The patch of the Eubacteriales Fe-S cluster assembly protein HesB that this antibody Fv covered takes in a short helix, parts of neighbouring strands and a C-terminal tail rich in phenylalanine and tyrosine. Aspartates and asparagines sit among the rings, so the surface is part greasy and part polar.

Target sequence: MEDMNILITNEAKKELDKLLASSDKTCIRILTRCITMTSDAKVDLELDEPNDNDNLYDVDGYKVIINKVLDSQMNYITISFGGLLSRGSFCVDVDFNFYY

Starting Fv: VH: EVQLVQSGAEVKKPGESLKISCKGSGYTFTSYNIAWVRQMPGKGLEWMGMINPKFDVTRYSPSFQGQVTISADKSITTAYLQWSSLKASDTAMYYCARVGDEEEGGFDYWGQGTLVTVSS VL: DIVMTQTPLSSPVTLGQPASISCRSSQSLLTVFGVNALSWLQQRPGQPPRLLIYKASNRASGVPDRFSGSGAGTDFTLKISRVEAEDVGVYYCMQNVGRTETFGGGTKVEIK

Here is the predicted structure of the unmutated complex.
């Protein structure tokens, strides 16, 4: 709960400010998302509001929410923006306890 | 070819400091976490904590938080376990282990162990 | 912390007979990717631990097929179909789904 390390790069902060300004949502949710063209899953983000199953973090003024089960399986998270595979989108890099 | 080679046995007195090492070879050191495991004489295995050497992120078991320091020097592919003030109850065998990926799983490679004896 | 409870504490076995070791966790060991993060380790006398089974049922490289793992969620079993003299030692289950990895208390397998 208190042990989650979350890093947001400056490039990601700039893009998050744009997303938050154009949305009614106030928090950044970290979640797993199925990759539609494969059976694989990845960690991603979306704008949302907290619920009772979330842990909430204040990261450099950004409110980050993570489902408690997912949270318990991660050591740290880096939120960045850009890069080859991202193609001008966010990238959520995760160190899982079990290293997948 | 993956190997974890630990520093040699230590005989110490209470109150002394100690830093033991675990040198990894045969793999990309920064791609895997290293865990430290204690085994007291005649007892089971206890996870002490781990380090992600790419980012220097550490995590400790609550039983060992504040009692030891885990660190790494990625330039020489070495992880460390360190006490600032040893106690007689620190007498144990200490192992390092690599945390395997999805294909390898679990603690896939183990060091040979470092026996630490702390007595007056 | 996730508590890992192993039974039995000691398993004396006649050579060539089966052995079965149980591990129960206080919480599900199922990862968010649908894999049980449960491993079995073997520690022969005077040796470091050795990985036997990972992901509940996958044998590690070089592990004989007389070792098998099964189970899911909170209940797991290690079986040795025919115990050999070289199988003497202590067996541990271990989880790494949580932030604190934990071990079972160990099961000593010995020849009677």
């Amino acid at each position: 709960m208190e042990d989650m390390n979350i890093l947001i790069t400056n490039e990601a902060k700039k893009e998050l400010d744009k997303l938050l300004a154009s949305s009614d949502k106030t928090c950044i949710r970290i979640l797993t998302r199925c990759i539609t063209m494969t059976s694989d899953a990845k960690v991603d983000l979306e704008l949302d509001e907290p619920n009772d199953n979330d842990n909430l973090y204040d990261v450099d003024g950004y409110k980050v929410i993570i489902n408690k089960v997912l949270d318990s399986q991660m050591n740290y998270i880096t939120i960045s923006f850009g890069g080859l595979l991202s193609r001008g989108s966010f990238c959520v890099d995760v160190d899982f306890n079990f290293y997948y | 070819e993956v190997q974890l080679v630990q520093s040699g046995a230590e005989v110490k007195k209470p109150g002394e400091s100690l830093k033991i090492s675990c040198k990894g070879s045969g793999y990309t050191f920064t791609s895997y976490n290293i865990a430290w495991v204690r085994q007291m004489p005649g007892k089971g295995l206890e996870w002490m904590g781990m380090i992600n050497p790419k980012f220097d992120v550490t995590r400790y078991s609550p039983s060992f938080q504040g009692q030891v320091t885990i660190s790494a020097d990625k330039s020489i592919t070495t992880a460390y376990l360190q006490w600032s003030s040893l106690k007689a109850s620190d007498t144990a065998m200490y192992y390092c282990a690599r945390v395997g990926d999805e294909e390898e799983g679990g603690f896939d490679y183990w060091g040979q162990g470092t026996l630490v004896t702390v007595s007056s | 912390d996730i508590v890992m409870t192993q039974t039995p504490l000691s398993s004396p076995v006649t050579l060539g007979q089966p052995a079965s070791i149980s591990c129960r966790s206080s919480q599900s060991l199922l990862t968010v990717f649908g894999v049980n993060a449960l491993s079995w380790l073997q520690q022969r006398p005077g040796q470091p631990p050795r990985l036997l089974i990972y992901k509940a049922s996958n044998r590690a490289s070089g592990v004989p097929d007389r070792f098998s793992g099964s189970g899911a969620g909170t209940d797991f079993t290690l079986k040795i179909s025919r115990v050999e003299a070289e199988d003497v030692g202590v067996y541990y289950c271990m989880q790494n789904v949580g932030r604190t990895e934990t071990f079972g208390g160990g099961t000593k397998v010995e020849i009677k």

Every structure and binding outcome here was predicted, and none was measured. Numbering runs sequentially along each chain rather than by an antibody scheme, and residues without a heavy-chain or light-chain label belong to the target.

In the starting model, CDR-H2 lay against N75, Y76 and D95, while CDR-H3 met Y99 and Y100 at the tip of the tail. CDR-L1 and CDR-L3 shared the helix around Q73 and the tail around F98. Each round mutated the best design so far, called the baseline.

Round 1 paired heavy-chain N52->Y with light-chain A37->N. The original asparagine, in CDR-H2, hydrogen-bonded to D95, and the alanine, in CDR-L1, just grazed F98. As far as predicted binding went, the pair was highly detrimental and was dropped. The variant could not be placed reliably on the target. Both side chains grew, so crowding is plausible, but either mutation could have been responsible.

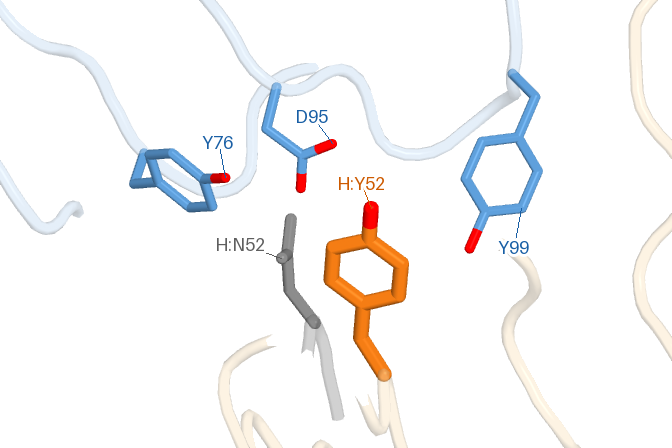
Heavy-chain N52->Y, with the old side chain in gray, the new one in orange and target residues Y76, D95 and Y99 in blue. Here and below, any dashes link polar atoms that lie close in one sampled model; the discussion ignores those that don't recur across predictions.

Round 2 tried light-chain F33->I in CDR-L1, where the phenylalanine rested against A41, F96 and F98. The modelled verdict was a probable impairment, so phenylalanine stayed. No trustworthy pose emerged to show new contacts. Isoleucine is also hydrophobic, which suggests that greasiness alone was not enough: a broad, flat ring may fit between the target's phenylalanines better than a smaller, branched chain.

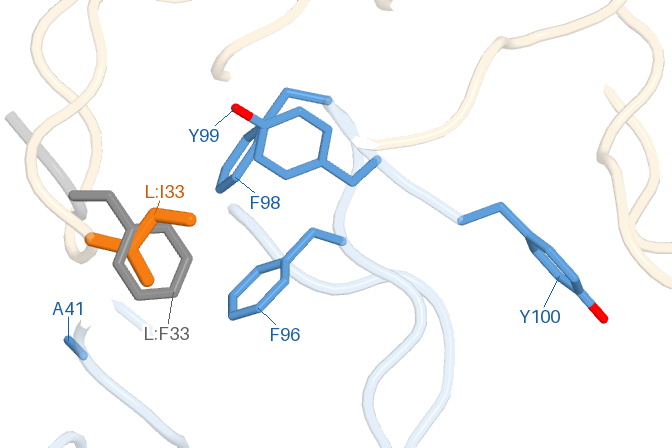
Light-chain F33->I with target residues A41, F96 and F98.

Round 3 combined heavy-chain R59->K with light-chain A37->L. The CDR-H2 arginine lay along N75 and hydrogen-bonded to it, while the alanine sat at the edge of F98. Judged against the baseline, the pair conferred greatly diminished predicted binding, again without a dependable pose. Lysine keeps arginine's charge but lacks its flat, hydrogen-bonding head, and leucine needs more room than alanine. Both variants that enlarged light-chain A37 fared badly, hinting at a tight space, though neither isolated that change.

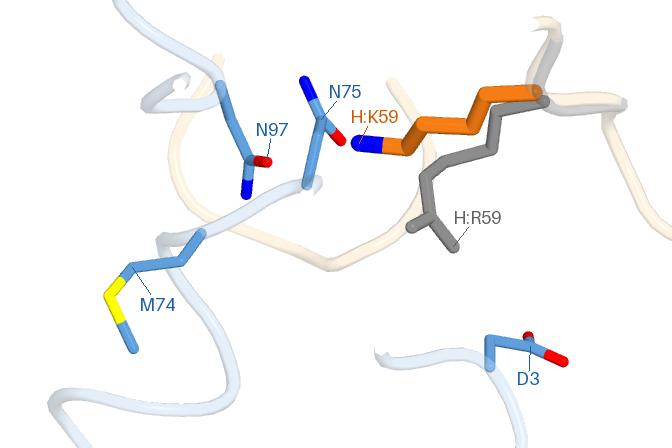
Heavy-chain R59->K, laid onto the earlier design's pose, with target residues M74, N75 and N97.

Round 4 made heavy-chain R59->S and light-chain N96->V. The arginine was N75's partner, and the CDR-L3 asparagine leaned on F98, with a hydrogen bond joining their backbones. For binding, the combination was predicted to be very harmful, and the starting design remained the baseline. There was no convincing complex to inspect. Serine may have been too short to reach N75, or branched valine may have disturbed the backbone pairing.

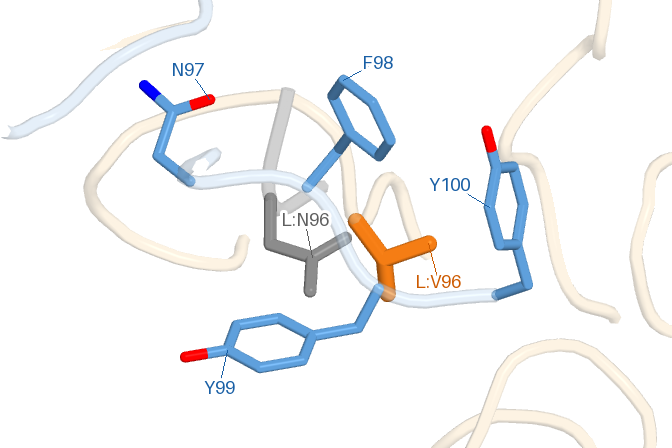
Light-chain N96->V with target residues N97, F98, Y99 and Y100.

Round 5 introduced light-chain V35->F in CDR-L1, where valine had made no consistent contact with the target. The prediction was a probable improvement, and this variant became the baseline. The new ring settled against F98 and Y99, and elsewhere heavy-chain R59 gained a salt bridge to E2. Phenylalanine likely spanned a gap that valine could not, giving the tail another aromatic surface to lie on.

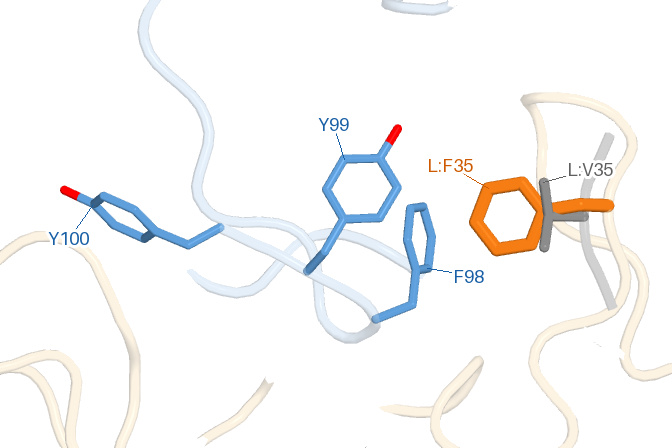
Light-chain V35->F with target residues F98, Y99 and Y100.

Round 6 coupled heavy-chain E102->R with light-chain F35->V. The CDR-H3 glutamate hydrogen-bonded to S39, touched S39 and Y99, and sat near the similarly charged D40; the phenylalanine lay against F98 and Y99. Compared with the baseline, the pair weakened computed binding and was set aside. The pose shifted, both new residues met Y100, and the salt bridge to E2 disappeared. Losing the ring could account for the decline, so the charge reversal cannot be judged separately.

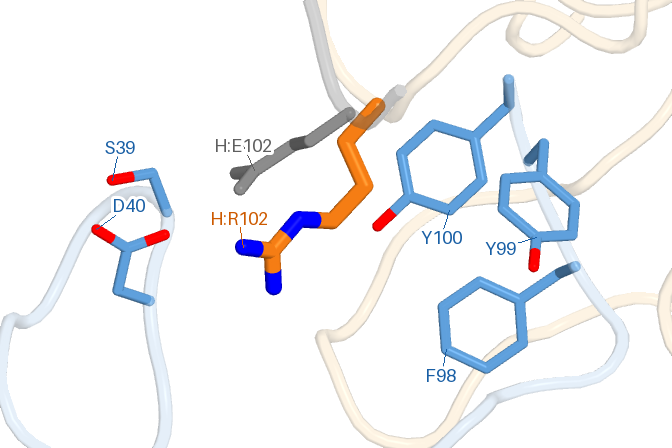
Heavy-chain E102->R with target residues S39, D40, Y99 and Y100.

Round 7 tested heavy-chain F55->Y, adding a hydroxyl to the CDR-H2 ring that rested on Y76. In terms of expected binding, it was neutral and was not kept. Tyrosine still lay against Y76, and heavy-chain E102 no longer sat close to D40. The ring common to both residues presumably did the work, with the hydroxyl adding little.

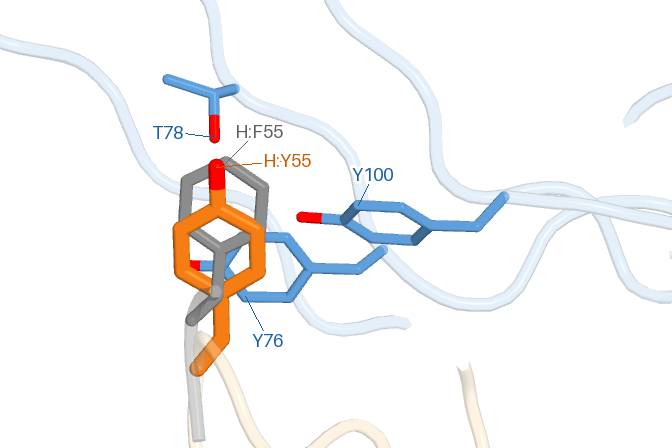
Heavy-chain F55->Y with target residues Y76, T78 and Y100.

Round 8 made light-chain N96->S alone. In this baseline, the asparagine pressed against F98 and hydrogen-bonded to its backbone through both side chain and main chain. The computed result was a probable impairment, so asparagine stayed. Serine made the same kinds of contact with Y99, one residue along, and in the shifted pose the heavy chain lost hydrogen bonds to D95 and a contact with Y76. Asparagine seems to have helped hold the tail in register.

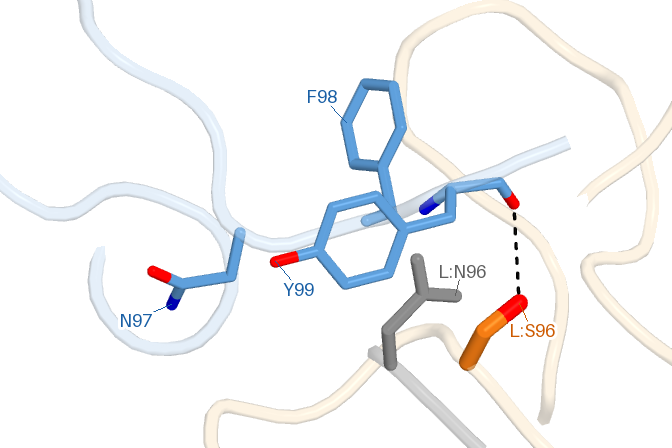
Light-chain N96->S with target residues N97, F98 and Y99.

Round 9 turned to light-chain R99->S in CDR-L3. The arginine formed a salt bridge with D71 on the helix and hydrogen-bonded to the backbones of D71 and M74. Relative to the baseline, the mutation diminished predicted binding and was discarded. Serine only brushed N97, the pose moved, and heavy-chain N33 and N52 both let go of D95. Arginine's reach, charge and several hydrogen-bond donors probably made it an anchor that serine could not replace.

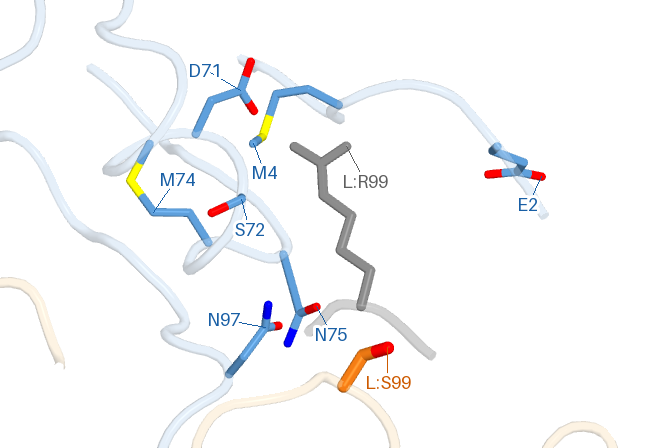
Light-chain R99->S with target residues D71, M74 and N97.

Round 10 tried heavy-chain N52->S, shortening a side chain that hydrogen-bonded to D95. Where modelled binding was concerned, it was beneficial, and it joined light-chain V35->F in the baseline. Serine kept the hydrogen bond, heavy-chain K54 gained a salt bridge to D93, and heavy-chain F55 came to rest on D93 and D95. A smaller residue may have let CDR-H2 sit closer to this acidic strand, a reading that also fits the bulky tyrosine in round 1.

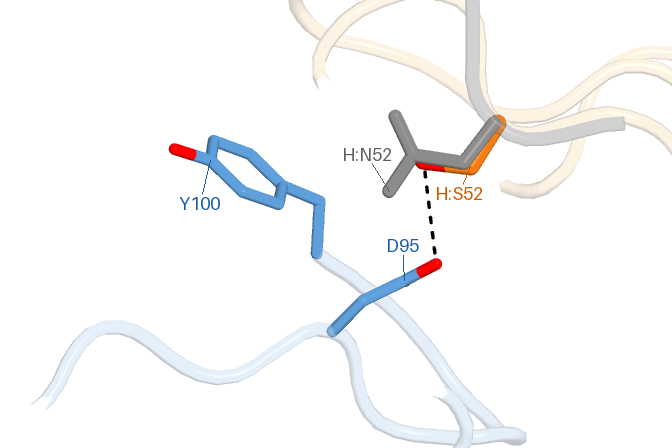
Heavy-chain N52->S with target residues D95 and Y100.

Round 11 brought together heavy-chain G100->N and light-chain V32->L. The CDR-H3 glycine skimmed F98, Y99 and Y100, while the CDR-L1 valine touched L70 and made a backbone hydrogen bond to Q73. The forecast was a probable impairment, and a large one, so neither was kept. Leucine retained valine's contacts and asparagine grazed Y99. Heavy-chain F55 lost D93 and light-chain F35 lost Y99, although light-chain F33 gained Y100. These modest changes do not readily explain so large a drop.

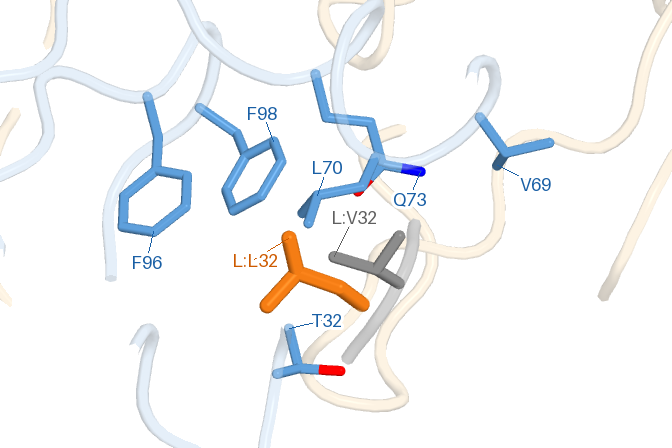
Light-chain V32->L with target residues T32, V69, L70 and Q73.

Round 12 removed two acids from CDR-H3 through heavy-chain E102->G and heavy-chain D108->A. The glutamate lay against Y99, and the aspartate had no lasting target contact. Set against the baseline, the pair improved predicted binding, and both mutations were carried forward. Glycine scarcely reached Y99, and alanine stayed out of contact. Light-chain V32 picked up T32, while CDR-L3 rearranged its hydrogen bonds around N97 and F98. Less negative charge may suit this acidic target, or the loop may have settled differently, but neither mutation can take the credit alone.

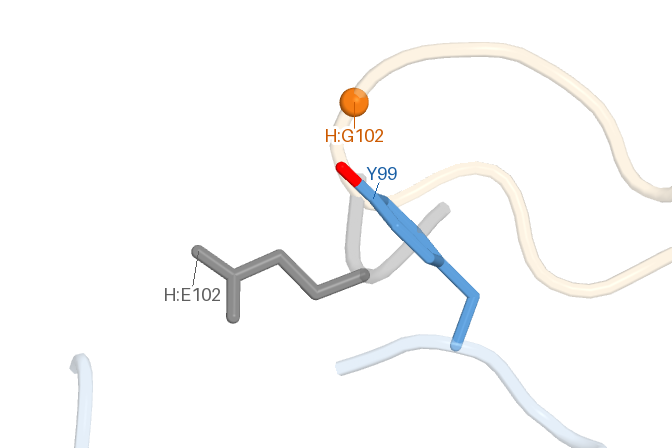
Heavy-chain E102->G, with the old binder laid onto the new pose, beside target residue Y99.

Round 13 made heavy-chain T58->I at a CDR-H2 position with no regular partner on the target. For predicted binding, it was neutral, and the baseline stood. Isoleucine found no partner either, though light-chain F33 gained a contact with Y99. This side chain probably lay outside the interface, even though its immediate neighbours took part.

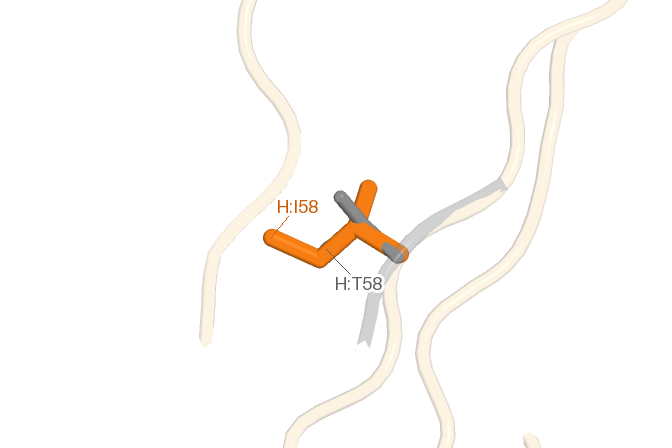
Heavy-chain T58->I, with no target residue near enough to be drawn.

Round 14 combined heavy-chain S52->D with heavy-chain F55->Y. By now the serine made only glancing contact with D95, and the phenylalanine covered Y76, D93 and D95. The modelled call was a probable impairment, and the pair was dropped. Aspartate hydrogen-bonded to Y76 but put a negative charge beside D95, and tyrosine kept only Y76. The salt bridge from heavy-chain K54 to D93 also went, as did the contact between heavy-chain V57 and Y76. Charge repulsion is the likelier cause, since tyrosine was tolerated in round 7, albeit on an earlier baseline.

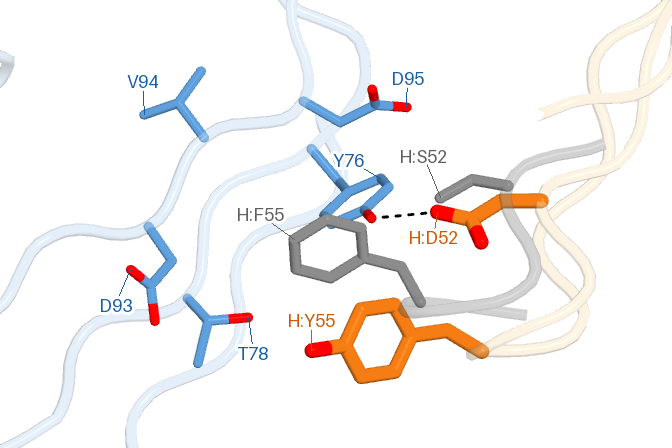
Heavy-chain F55->Y and S52->D with target residues Y76, D93 and D95.

Round 15 tested heavy-chain F55->K, putting a positive charge in place of the ring that covered Y76, D93 and D95. Next to the baseline, it reduced expected binding and was not adopted. Lysine formed a salt bridge with D95, but the pose slid, separating heavy-chain K54 from D93 and heavy-chain V57 from Y76. One new ion pair apparently could not make up for the ring's broad packing.

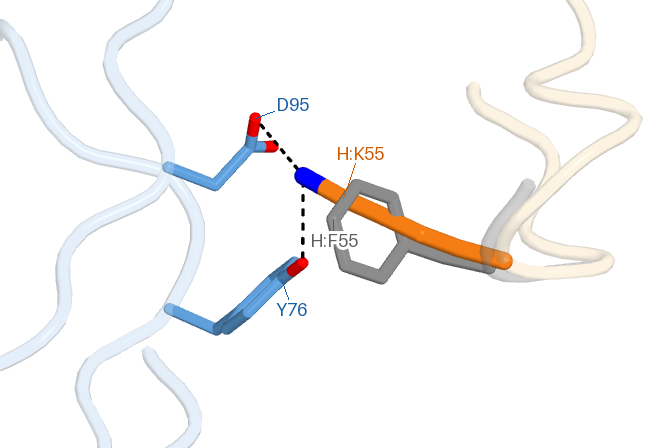
Heavy-chain F55->K, with the old binder laid onto the new pose, beside target residues Y76 and D95.

Round 16 tried light-chain G98->A in CDR-L3, where the glycine backbone hydrogen-bonded to N97. As far as computed binding went, it was neutral, so glycine stayed. Alanine made the same bond, suggesting that this backbone contact could accommodate a methyl group without profiting from it.

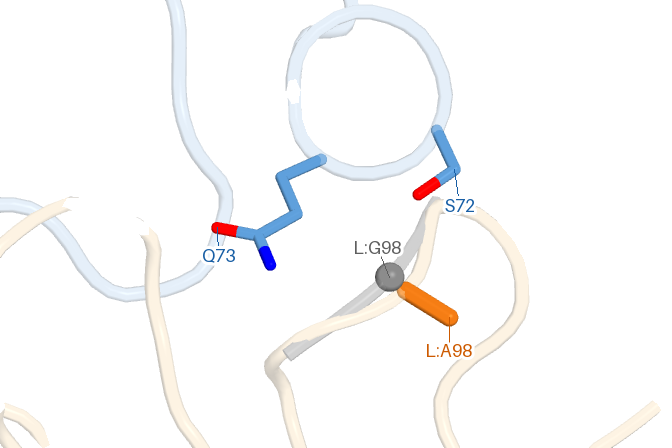
Light-chain G98->A with target residues S72 and Q73.

The best design overall was the one from round 12, carrying light-chain V35->F and heavy-chain N52->S, E102->G and D108->A. It ranked far above the start in predicted binding, and its interface was modelled with moderate confidence.

Final Fv: VH: EVQLVQSGAEVKKPGESLKISCKGSGYTFTSYNIAWVRQMPGKGLEWMGMISPKFDVTRYSPSFQGQVTISADKSITTAYLQWSSLKASDTAMYYCARVGDGEEGGFAYWGQGTLVTVSS VL: DIVMTQTPLSSPVTLGQPASISCRSSQSLLTVFGFNALSWLQQRPGQPPRLLIYKASNRASGVPDRFSGSGAGTDFTLKISRVEAEDVGVYYCMQNVGRTETFGGGTKVEIK

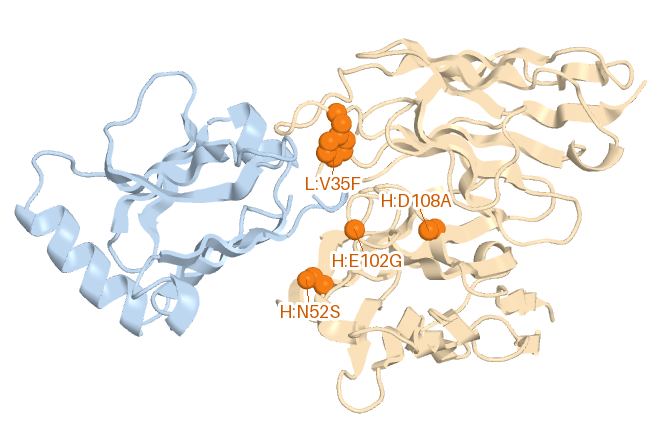
The whole final complex, with the target in pale blue, the binder in pale orange and the side chains that differ from the start as orange spheres.

For this target, the predictions favor aromatic rings at light-chain positions 33 and 35 to meet the tail around F98, asparagine at light-chain 96 to keep that tail in register, and arginine at light-chain 99 to hold the helix at D71. In CDR-H2, they favor a small, uncharged polar residue at heavy-chain 52 and a ring at heavy-chain 55 against Y76, with heavy-chain K54 able to reach D93. They also lean toward a less acidic CDR-H3, though that rests on a double mutation.

The predictions argue against a negative charge beside D95, against trading an interface ring for a branched or charged chain, and against shortening the CDR-L3 anchors. Heavy-chain R59 and G100 and light-chain V32 and A37 are safest left alone, with the caveat that each was changed only alongside another mutation.